The target was the J domain of the chaperone DnaJ from Zymomonas mobilis subsp. mobilis. J domains stimulate ATP hydrolysis by Hsp70 chaperones.

Target sequence: DYYSLLEVERTADDKTIKTSYRRLAMRYHPDRNPGDSDAEERFKAISEAYDCLKDPQKRAAYDRYG

The binder was an antibody Fv, with this starting sequence: VH: EVQLVQSGGGLVKPGGSLRLSCAASGITFNIPRDSWVRQAPGKGLEWVSVISSLGTINYADSVKGRFTISRDNSKNTLYLQMNSLRAEDTAVYYCARRVLSVSSDEVRYYWGQGTLVTVSS VL: DIQMTQSPSSLSASVGDRVTITCRASQSIGKSLNWYQQKPGKAPKLLIYAANKLHSGVPSRFSGSGSETEFTLTISSLHPDDFATYYCQQNKLGSAGTFGQGTKVEIK

Predicted starting complex, target first:
């Protein structure tokens, strides 16, 4: 679930989603976690979630179909 | 408490097929990476296949084209479909789940109890 | 695939000994290296992840070091419970999760 992955509610507005994404991305960024494959996997997961939820059309489709 | 319970092993003739199952119970899985690992009698551990949280799949060269990993998230179950089985596929097969979350740096690993597959004439 | 070469393949040791096991990767894997302990008839048990991080519940006598291509598992003072086979595994994201061939630690 992309919302739980970004630690936000399903009803979160765009600003809340973006703020949470930035915090998580900073924490798991490759520059701050060199050679750490677990951090890299976390970073890729939160990036996929944000790429979906930041786009109104993708978010609407995700909310409807999963 | 997370448990991985395996089923589906047994004796099969060369060229045959089996499907192994690994049912997970317990906590929520935000970022799972699931693997099959096998161990031939008296031998070391051999990685077989992996499926990431994003659905990316990889296989060991020795099983490519014959084995298929899949995951049913609604049943929280990992599968390994094994076709065109050979004598060298005889092993105990383990499923393993590595779990990450974004709320901590902790990594959790879980292993099934193992399932014997014997491929013999 | 990334090949993992583990040494020695076996060793004999006494309770209280310091034991060192080495694992070498055929190419750089950063710190993406796990160490496992396995006893006969049992599933492997994770000891060390990310080359040097102790998994929950594992005694502090176990430690890991290394990065890139060369890694070491150390048991500072061997206990009777530590007689087992040890495996390294690389888990670099985007590659196979290959294991070393194992090191059997036996009672002397």
């Amino acid at each position: 679930d992309y919302y739980s992955l970004l630690e936000v509610e399903r009803t979160a507005d765009d600003k809340t989603i973006k703020t949470s994404y930035r915090r998580l991305a900073m924490r798991y960024h490759p520059d701050r976690n060199p050679g750490d494959s677990d951090a890299e996997e976390r970073f890729k997961a939160i990036s996929e979630a944000y790429d979906c939820l930041k786009d109104p059309q993708k978010r609407a489709a995700y909310d409807r179909y999963g | 408490e997370v448990q991985l319970v395996q089923s589906g092993g047994g004796l099969v003739k060369p060229g045959g097929s089996l499907r192994l199952s690994c049912a997970a119970s317990g906590i929520t899985f935000n970022i799972p990476r699931d693997s099959w690992v096998r161990q031939a009698p008296g031998k070391g551990l051999e990685w077989v296949s992996v499926i990431s949280s994003l659905g990316t799949i990889n296989y060991a060269d020795s099983v490519k084209g014959r084995f298929t990993i899949s995951r049913d998230n609604s049943k929280n179950t990992l599968y390994l479909q094994m076709n065109s089985l050979r004598a060298e596929d005889t092993a105990v097969y383990y499923c393993a789940r590595r779990v990450l979350s974004v709320s901590s740096d902790e990594v959790r690993y879980y292993w099934g109890q193992g399932t014997l597959v014997t491929v013999s004439s | 695939d990334i090949q993992m070469t583990q040494s020695p393949s076996s060793l004999s040791a006494s309770v209280g000994d310091r034991v060192t096991i080495t694992c070498r990767a055929s190419q750089s894997i950063g710190k993406s290296l796990n160490w496992y302990q396995q006893k006969p008839g049992k599933a492997p048990k994770l000891l060390i992840y990310a080359a040097n991080k102790l998994h929950s519940g594992v005694p502090s006598r176990f430690s890991g070091s290394g990065s890139e291509t060369e890694f070491t598992l150390t048991i500072s003072s061997l206990h009777p419970d530590d007689f087992a086979t040890y495996y390294c595994q690389q888990n670099k994201l985007g590659s196979a999760g290959t294991f070393g061939q194992g090191t059997k630690v036996e009672i002397k």

The site combined a helical face of the target, including L5, L24, R27, Y28 and the stretch from S37 to E48, with the loop around G35. Heavy-chain loops lay over the helices, while the light chain sat near G35 and S37. Numbering is sequential along each chain and follows no antibody scheme. All structures and binding effects here came from computation, and none was measured. Each variant was built on and compared with the incumbent, the best design up to that point.

## Variant 1: heavy-chain L54M + R98S

Heavy-chain L54, in CDR-H2, grazed target K44 and E48, while R98, in CDR-H3, formed salt bridges with D38 and E41. With L54M + R98S, predicted binding fell far below the incumbent's. The variant could not be placed reliably on the target. Losing a positive charge beside acidic residues was a plausible cause, though the mutations were not separated.

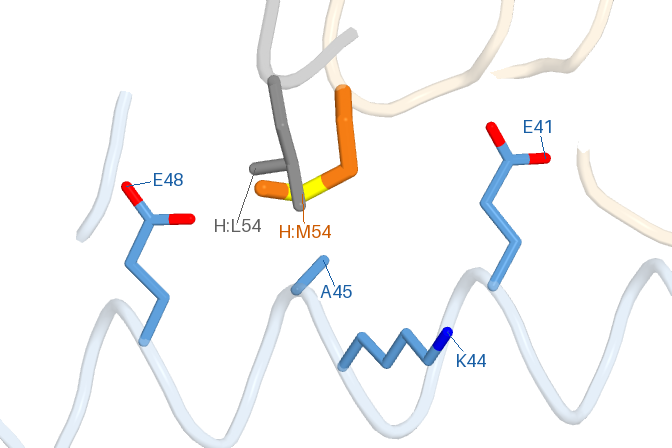
Heavy-chain L54M near target K44 and E48, with the old side chain gray, the new one orange and target residues blue. Here and below, any dashes link polar atoms that lie close in one sampled model; some don't hold up in repeat predictions, and the text doesn't count them.

## Variant 2: light-chain S32N + L93I

Light-chain S32, in CDR-L1, hydrogen-bonded to target S37. L93, in CDR-L3, made a backbone hydrogen bond to S37 and lay against E40, E41 and K44. The pair was predicted to strengthen the interaction and became the incumbent.

N32 kept the bond to S37, packed against it and reached the backbone of G35 and S37, as its longer amide side chain might allow. I93 kept its backbone bond and rested on S37 and E40. Light-chain K31 lost a backbone bond to G35, while heavy-chain N30 gained contact with L5. The richer bonding at position 32 may have driven the gain.

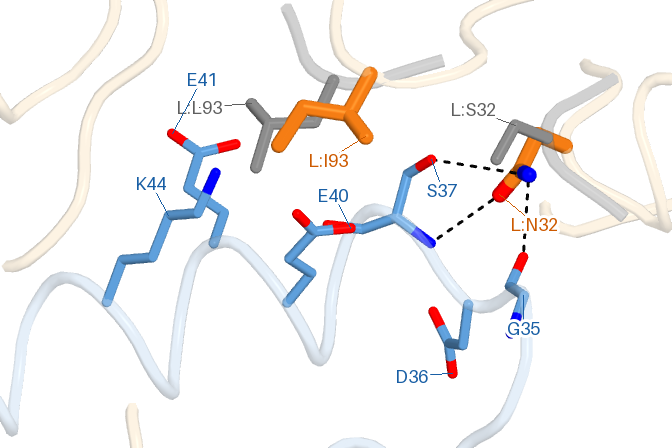
Light-chain S32N + L93I with target G35, S37, E40, E41 and K44.

## Variant 3: heavy-chain R98Y + light-chain G30Y

Heavy-chain R98 paired with target D38 and E41, and light-chain G30, in CDR-L1, had no consistent contact. In short, this combination was predicted to bind much worse. No dependable pose emerged. As in variant 1, position 98 had lost its charge, which strengthened the suspicion that the acidic patch needed a cation.

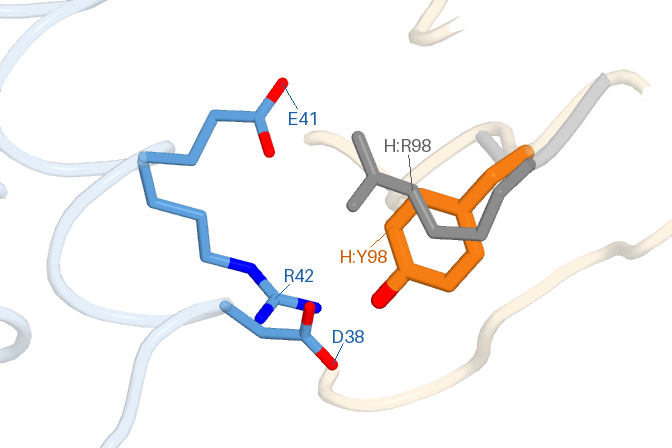
Heavy-chain R98Y, laid onto the earlier design's pose, with target D38, E41 and R42.

## Variant 4: heavy-chain D105P + light-chain I93P

Heavy-chain D105, in CDR-H3, made a salt bridge with target R27 and a backbone bond to R42. Light-chain I93 bonded to S37 and packed against S37 and E40. The variant was expected to bind less avidly than the incumbent.

P105 kept the R42 bond but lost the salt bridge, and P93 retained only packing on S37. Bonds from light-chain N32 to the target backbone and from heavy-chain S104 to Y28 also disappeared. Proline lacks a backbone NH and restricts loop shape, which could explain these wider losses.

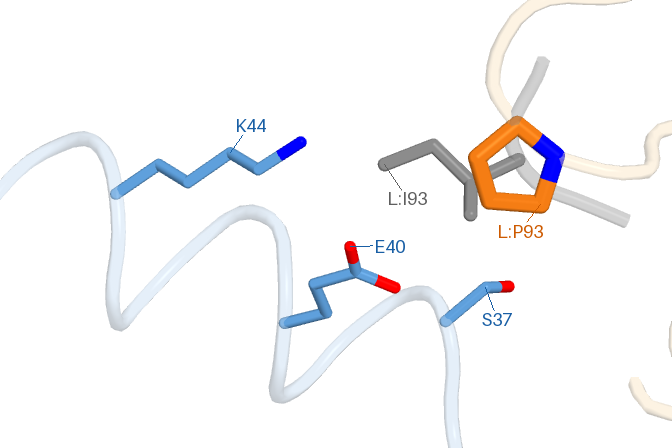
Light-chain I93P with target S37, E40 and K44.

## Variant 5: heavy-chain R33N + V102F

Heavy-chain R33, in CDR-H1, lightly touched target E41. V102, in CDR-H3, nestled against L5, E7 and L24, with a backbone bond to Y28. Modelled binding dropped sharply with these mutations, and the complex had no trustworthy arrangement. Phenylalanine may have been too bulky for valine's niche, or the charge near E41 may have mattered.

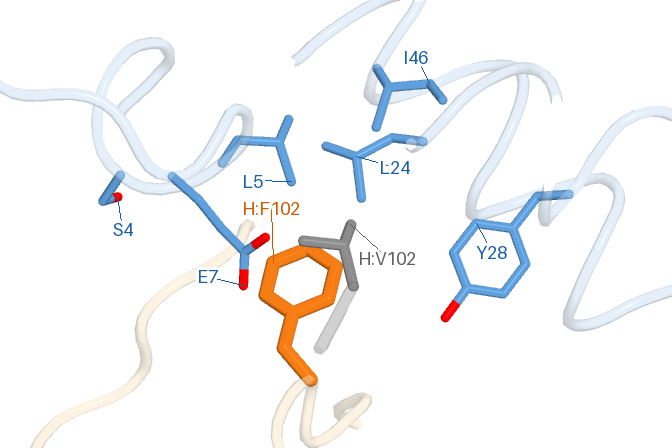
Heavy-chain V102F, laid onto the earlier design's pose, with target L5, E7, L24 and Y28.

## Variant 6: light-chain G30Y + N91Y

Light-chain G30 had no stable partner, and N91, in CDR-L3, only brushed target S37. The double mutation tightened the predicted interaction and was carried forward.

Y30 lay against G35 and D36, while Y91 packed on S37 and D38 and hydrogen-bonded to D38. The rings probably covered loop surface that smaller residues had left open, outweighing the loss of the bond from heavy-chain S104 to Y28. Since G30Y was accommodated here, R98Y looked the likelier culprit in variant 3.

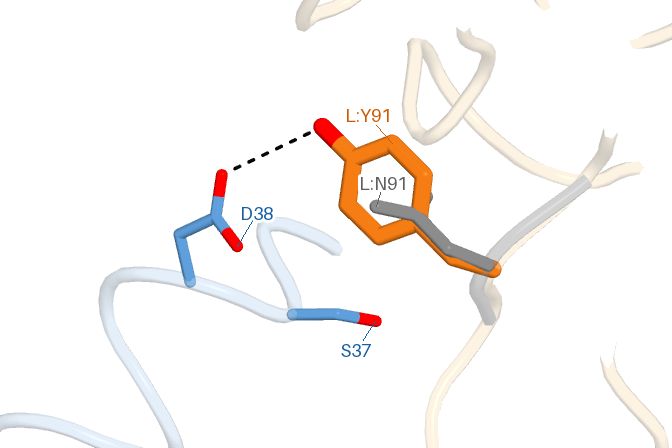
Light-chain N91Y with target S37 and D38.

## Variant 7: heavy-chain V102L + S103I

Heavy-chain V102 packed against target L5, E7 and L24 and made backbone bonds to R27 and Y28. Neighboring S103 skimmed E7, R27 and Y28. The computed verdict was worse binding.

L102 kept only L5, and I103 remained at the margin of E7 and R27. A new bond from heavy-chain D105 to Y28 did not compensate. Leucine's extra length may have lifted the loop out of its seat.

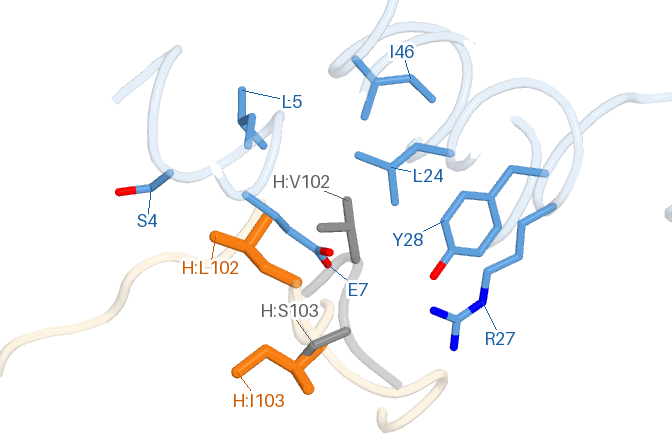
Heavy-chain V102L + S103I with target L5, E7, L24, R27 and Y28.

## Variant 8: light-chain N32L + I93T

Light-chain N32 hydrogen-bonded to target G35 and S37, while I93 held S37 and E40. This variant was predicted to bind far less avidly than the incumbent.

L32 merely rested on G35 and D36, and T93 had no lasting contact. Contacts also vanished between light-chain Y30 and D36, heavy-chain L54 and E48, and heavy-chain V102 and R27. Leucine resembles asparagine in size but its side chain cannot hydrogen-bond, so lost polar anchoring probably contributed.

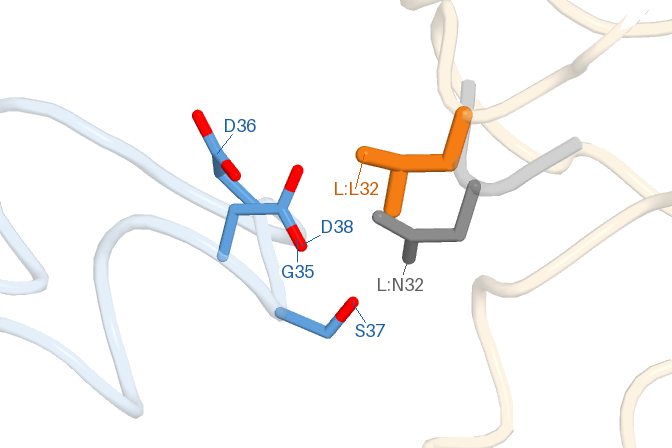
Light-chain N32L with target G35, D36, S37 and D38.

## Variant 9: light-chain Y30F + N32G

Light-chain Y30 covered target G35 and D36, beside the bonds from N32 to G35 and S37. These mutations sent predicted binding steeply down.

F30 touched only G35, G32 lost steady contact, and light-chain I93 lost its bond to S37. Both variants that removed the amide at 32 had fared badly, suggesting that it secured the target loop, though neither changed it alone.

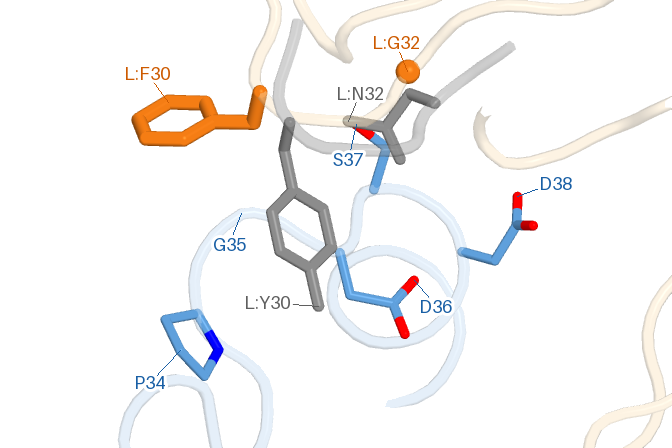
Light-chain Y30F + N32G with target G35, D36 and S37.

## Variant 10: heavy-chain S52T + L54Q

In CDR-H2, heavy-chain S52 grazed target E41 and L54 packed against K44 and E48. The pair left the modelled interaction essentially alone, and the incumbent stayed.

T52 remained peripheral. Q54 kept K44 and hydrogen-bonded to E48, while heavy-chain V102 lost its bond to R27. This charged edge apparently accepted either greasy or polar contact.

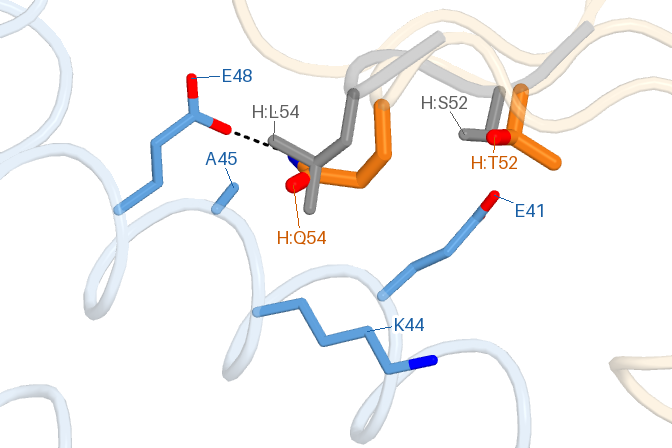
Heavy-chain S52T + L54Q with target E41, K44 and E48.

## Variant 11: heavy-chain N30G + L100F

Heavy-chain N30, in CDR-H1, hydrogen-bonded to target S4 and touched L5. L100, in CDR-H3, sat against D38, E41 and R42. The upshot was a large predicted loss of binding.

G30 made no steady contact, and F100 no longer packed on R42. Heavy-chain D105 gained a salt bridge with R42, but R98 lost E41 and V102 lost L24 and R27. The larger ring may have displaced CDR-H3 while glycine gave up a neighboring foothold.

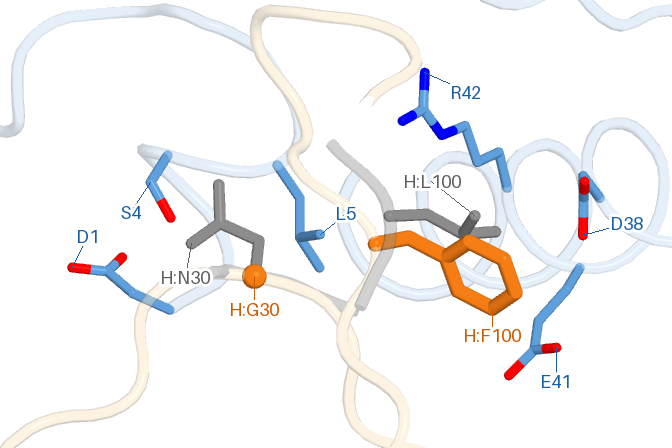
Heavy-chain N30G + L100F with target S4, L5, D38, E41 and R42.

## Variant 12: light-chain Y30N + I93L

Light-chain Y30 lay on target G35 and D36, and I93 engaged S37 and E40. The variant was expected to bind about as well as the incumbent, which was retained.

N30 touched only G35, while L93 reproduced isoleucine's contacts. Light-chain Y91 lost its bond to D38, and heavy-chain S104 regained its bond to Y28. Neither the ring at 30 nor the branching at 93 seemed essential, hinting that S32N and N91Y had mattered more in the earlier gains.

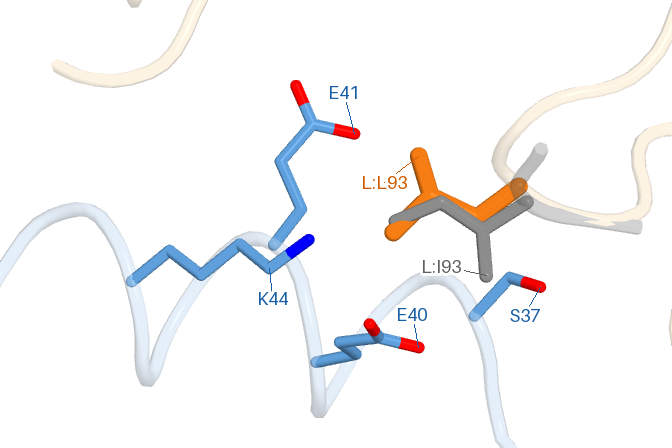
Light-chain I93L with target S37, E40, E41 and K44.

## Variant 13: heavy-chain S53I + S103W

Heavy-chain S53, in CDR-H2, was just within reach of target E41, as S103 was of E7, R27 and Y28. With both replaced, computed binding was far below the incumbent's.

I53 found no regular partner, W103 packed against E7, and heavy-chain V102 lost its bond to R27. These modest contact changes did not explain so large a drop.

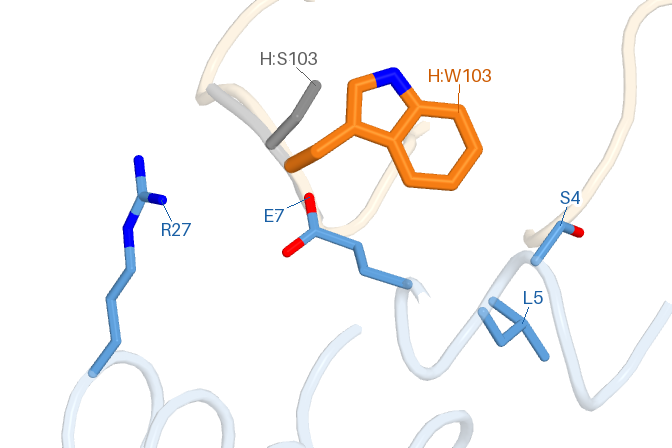
Heavy-chain S103W with target S4, L5, E7 and R27.

## Variant 14: heavy-chain S53H + R98K

Heavy-chain S53 brushed target E41, and R98 bridged to D38 and E41. Together the mutations were predicted to strengthen binding, and the variant became the incumbent.

H53 packed against A45, whose small side chain leaves room for a ring. K98 kept a salt bridge with D38 only, and heavy-chain I31 lost contact with E41. Unlike serine or tyrosine, lysine preserved the charge, though the contacts did not clearly account for the gain.

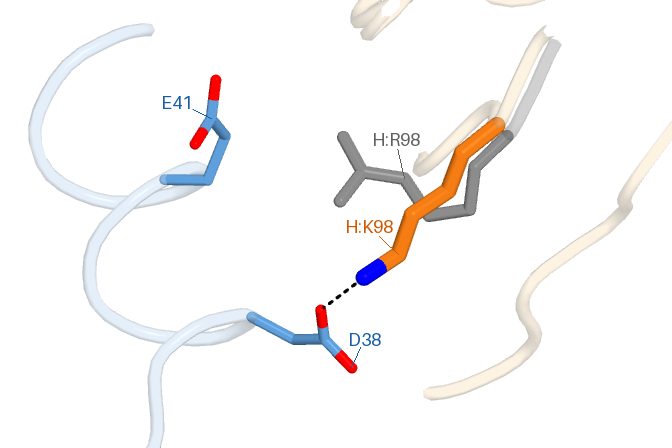
Heavy-chain R98K with target D38 and E41.

## Variant 15: heavy-chain K98H + D105W

Heavy-chain K98 formed a salt bridge with target D38. D105 formed one with R27 and also made a backbone bond to R42. In brief, the prediction was poorer binding.

H98, likely uncharged, hydrogen-bonded to D38. W105 kept the R42 bond and spread over Y28, N33 and A39. The added packing apparently could not repay the lost charge pairing.

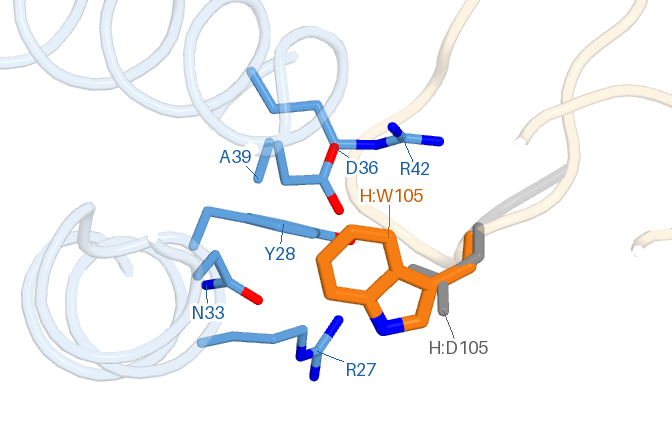
Heavy-chain D105W with target R27, Y28, N33, A39 and R42.

## Variant 16: heavy-chain I31T + S101T

Heavy-chain I31, in CDR-H1, packed against target L5, R42 and A45. S101, in CDR-H3, made a backbone bond to R42. This variant was predicted to bind less tightly than the incumbent.

T31 only skimmed L5 and A45, while T101 kept its bond. Heavy-chain H53 gained a bond to E48, and V102 reached R42 and I46. Despite those additions, smaller, more polar threonine probably filled the hydrophobic patch at 31 too poorly.

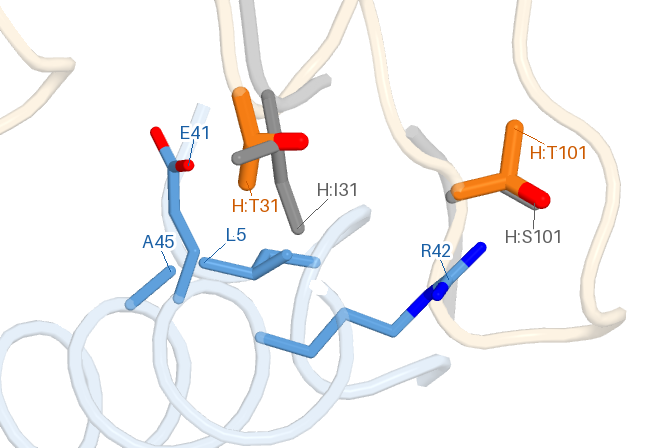
Heavy-chain I31T + S101T with target L5, R42 and A45.

## Variant 17: heavy-chain I31L + V102I

Heavy-chain I31 rested on target L5, R42 and A45, and V102 on L5, E7 and L24, with a backbone bond to Y28. Predicted binding went down with this pair.

L31 kept the same partners, I102 exchanged E7 for R42 while keeping its other contacts, and heavy-chain H53 lost A45. The contacts offered little explanation, but the area around L5 may have been sensitive to exact shape.

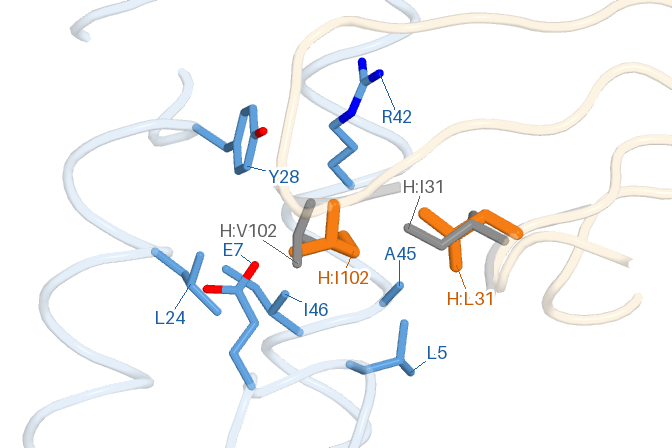
Heavy-chain I31L + V102I with target L5, E7, L24, R42 and A45.

## Variant 18: heavy-chain V102F + light-chain N32R

Heavy-chain V102 sat against target L5, E7 and L24 and bonded to Y28, while light-chain N32 bonded to G35 and S37. The combination greatly weakened the predicted interaction. No credible pose was obtained, as with V102F in variant 5. Crowding at either position could have been responsible.

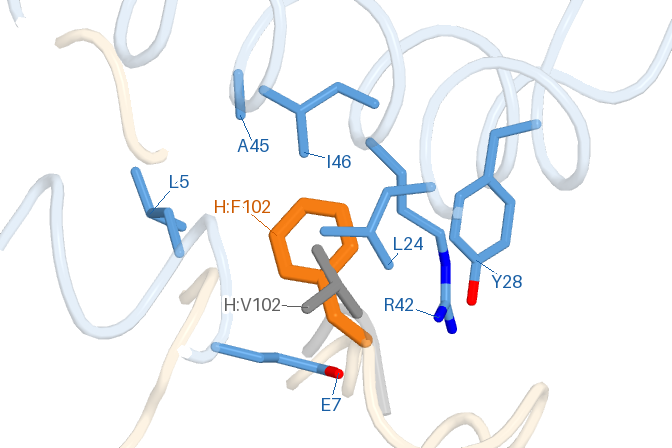
Heavy-chain V102F with target L5, E7, L24 and Y28.

## The resulting design

The best design overall was variant 14, carrying heavy-chain S53H + R98K and light-chain G30Y + S32N + N91Y + L93I. It was predicted to bind far better than the start, with moderate confidence in the modelled interface.

Final sequence: VH: EVQLVQSGGGLVKPGGSLRLSCAASGITFNIPRDSWVRQAPGKGLEWVSVISHLGTINYADSVKGRFTISRDNSKNTLYLQMNSLRAEDTAVYYCARKVLSVSSDEVRYYWGQGTLVTVSS VL: DIQMTQSPSSLSASVGDRVTITCRASQSIYKNLNWYQQKPGKAPKLLIYAANKLHSGVPSRFSGSGSETEFTLTISSLHPDDFATYYCQQYKIGSAGTFGQGTKVEIK

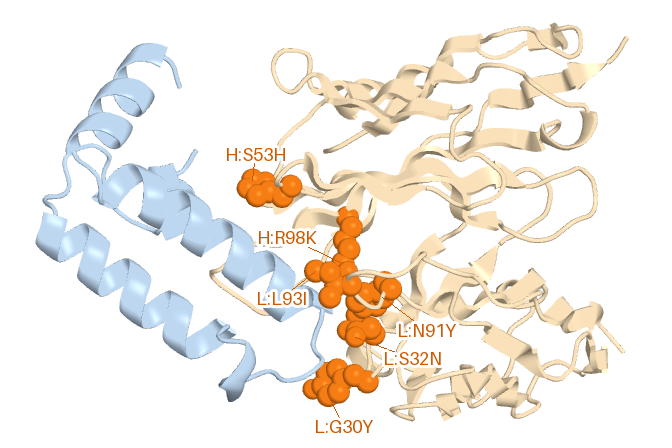
The whole final complex, with the target pale blue, the binder pale orange and side chains that differ from the start as orange spheres.

## What the predictions favored

Because mutations came in pairs, these preferences remained inferences. On the helical face, the predictions favored compact aliphatic side chains: heavy-chain V102 against target L5 and L24, I31 against L5 and A45, and L100 against D38 and R42. CDR-H3 backbone bonds to R42 and Y28 accompanied that packing. Charge pairing was favored too, with a cation at heavy-chain 98 facing D38 and aspartate at 105 facing R27. In the final model, heavy-chain R33 paired with E41, N30 bonded to S4 and H53 covered A45.

Around target G35 to D38, the predictions favored a hydrogen-bonding asparagine at light-chain 32, tyrosine at 91 and isoleucine or leucine at 93. Light-chain 30 and heavy-chain 52 and 54 appeared more forgiving. The changes to avoid were removing the charge at heavy-chain 98 or 105, enlarging 100, 102 or 103, replacing I31, losing the amide at light-chain 32, and placing proline or threonine at light-chain 93.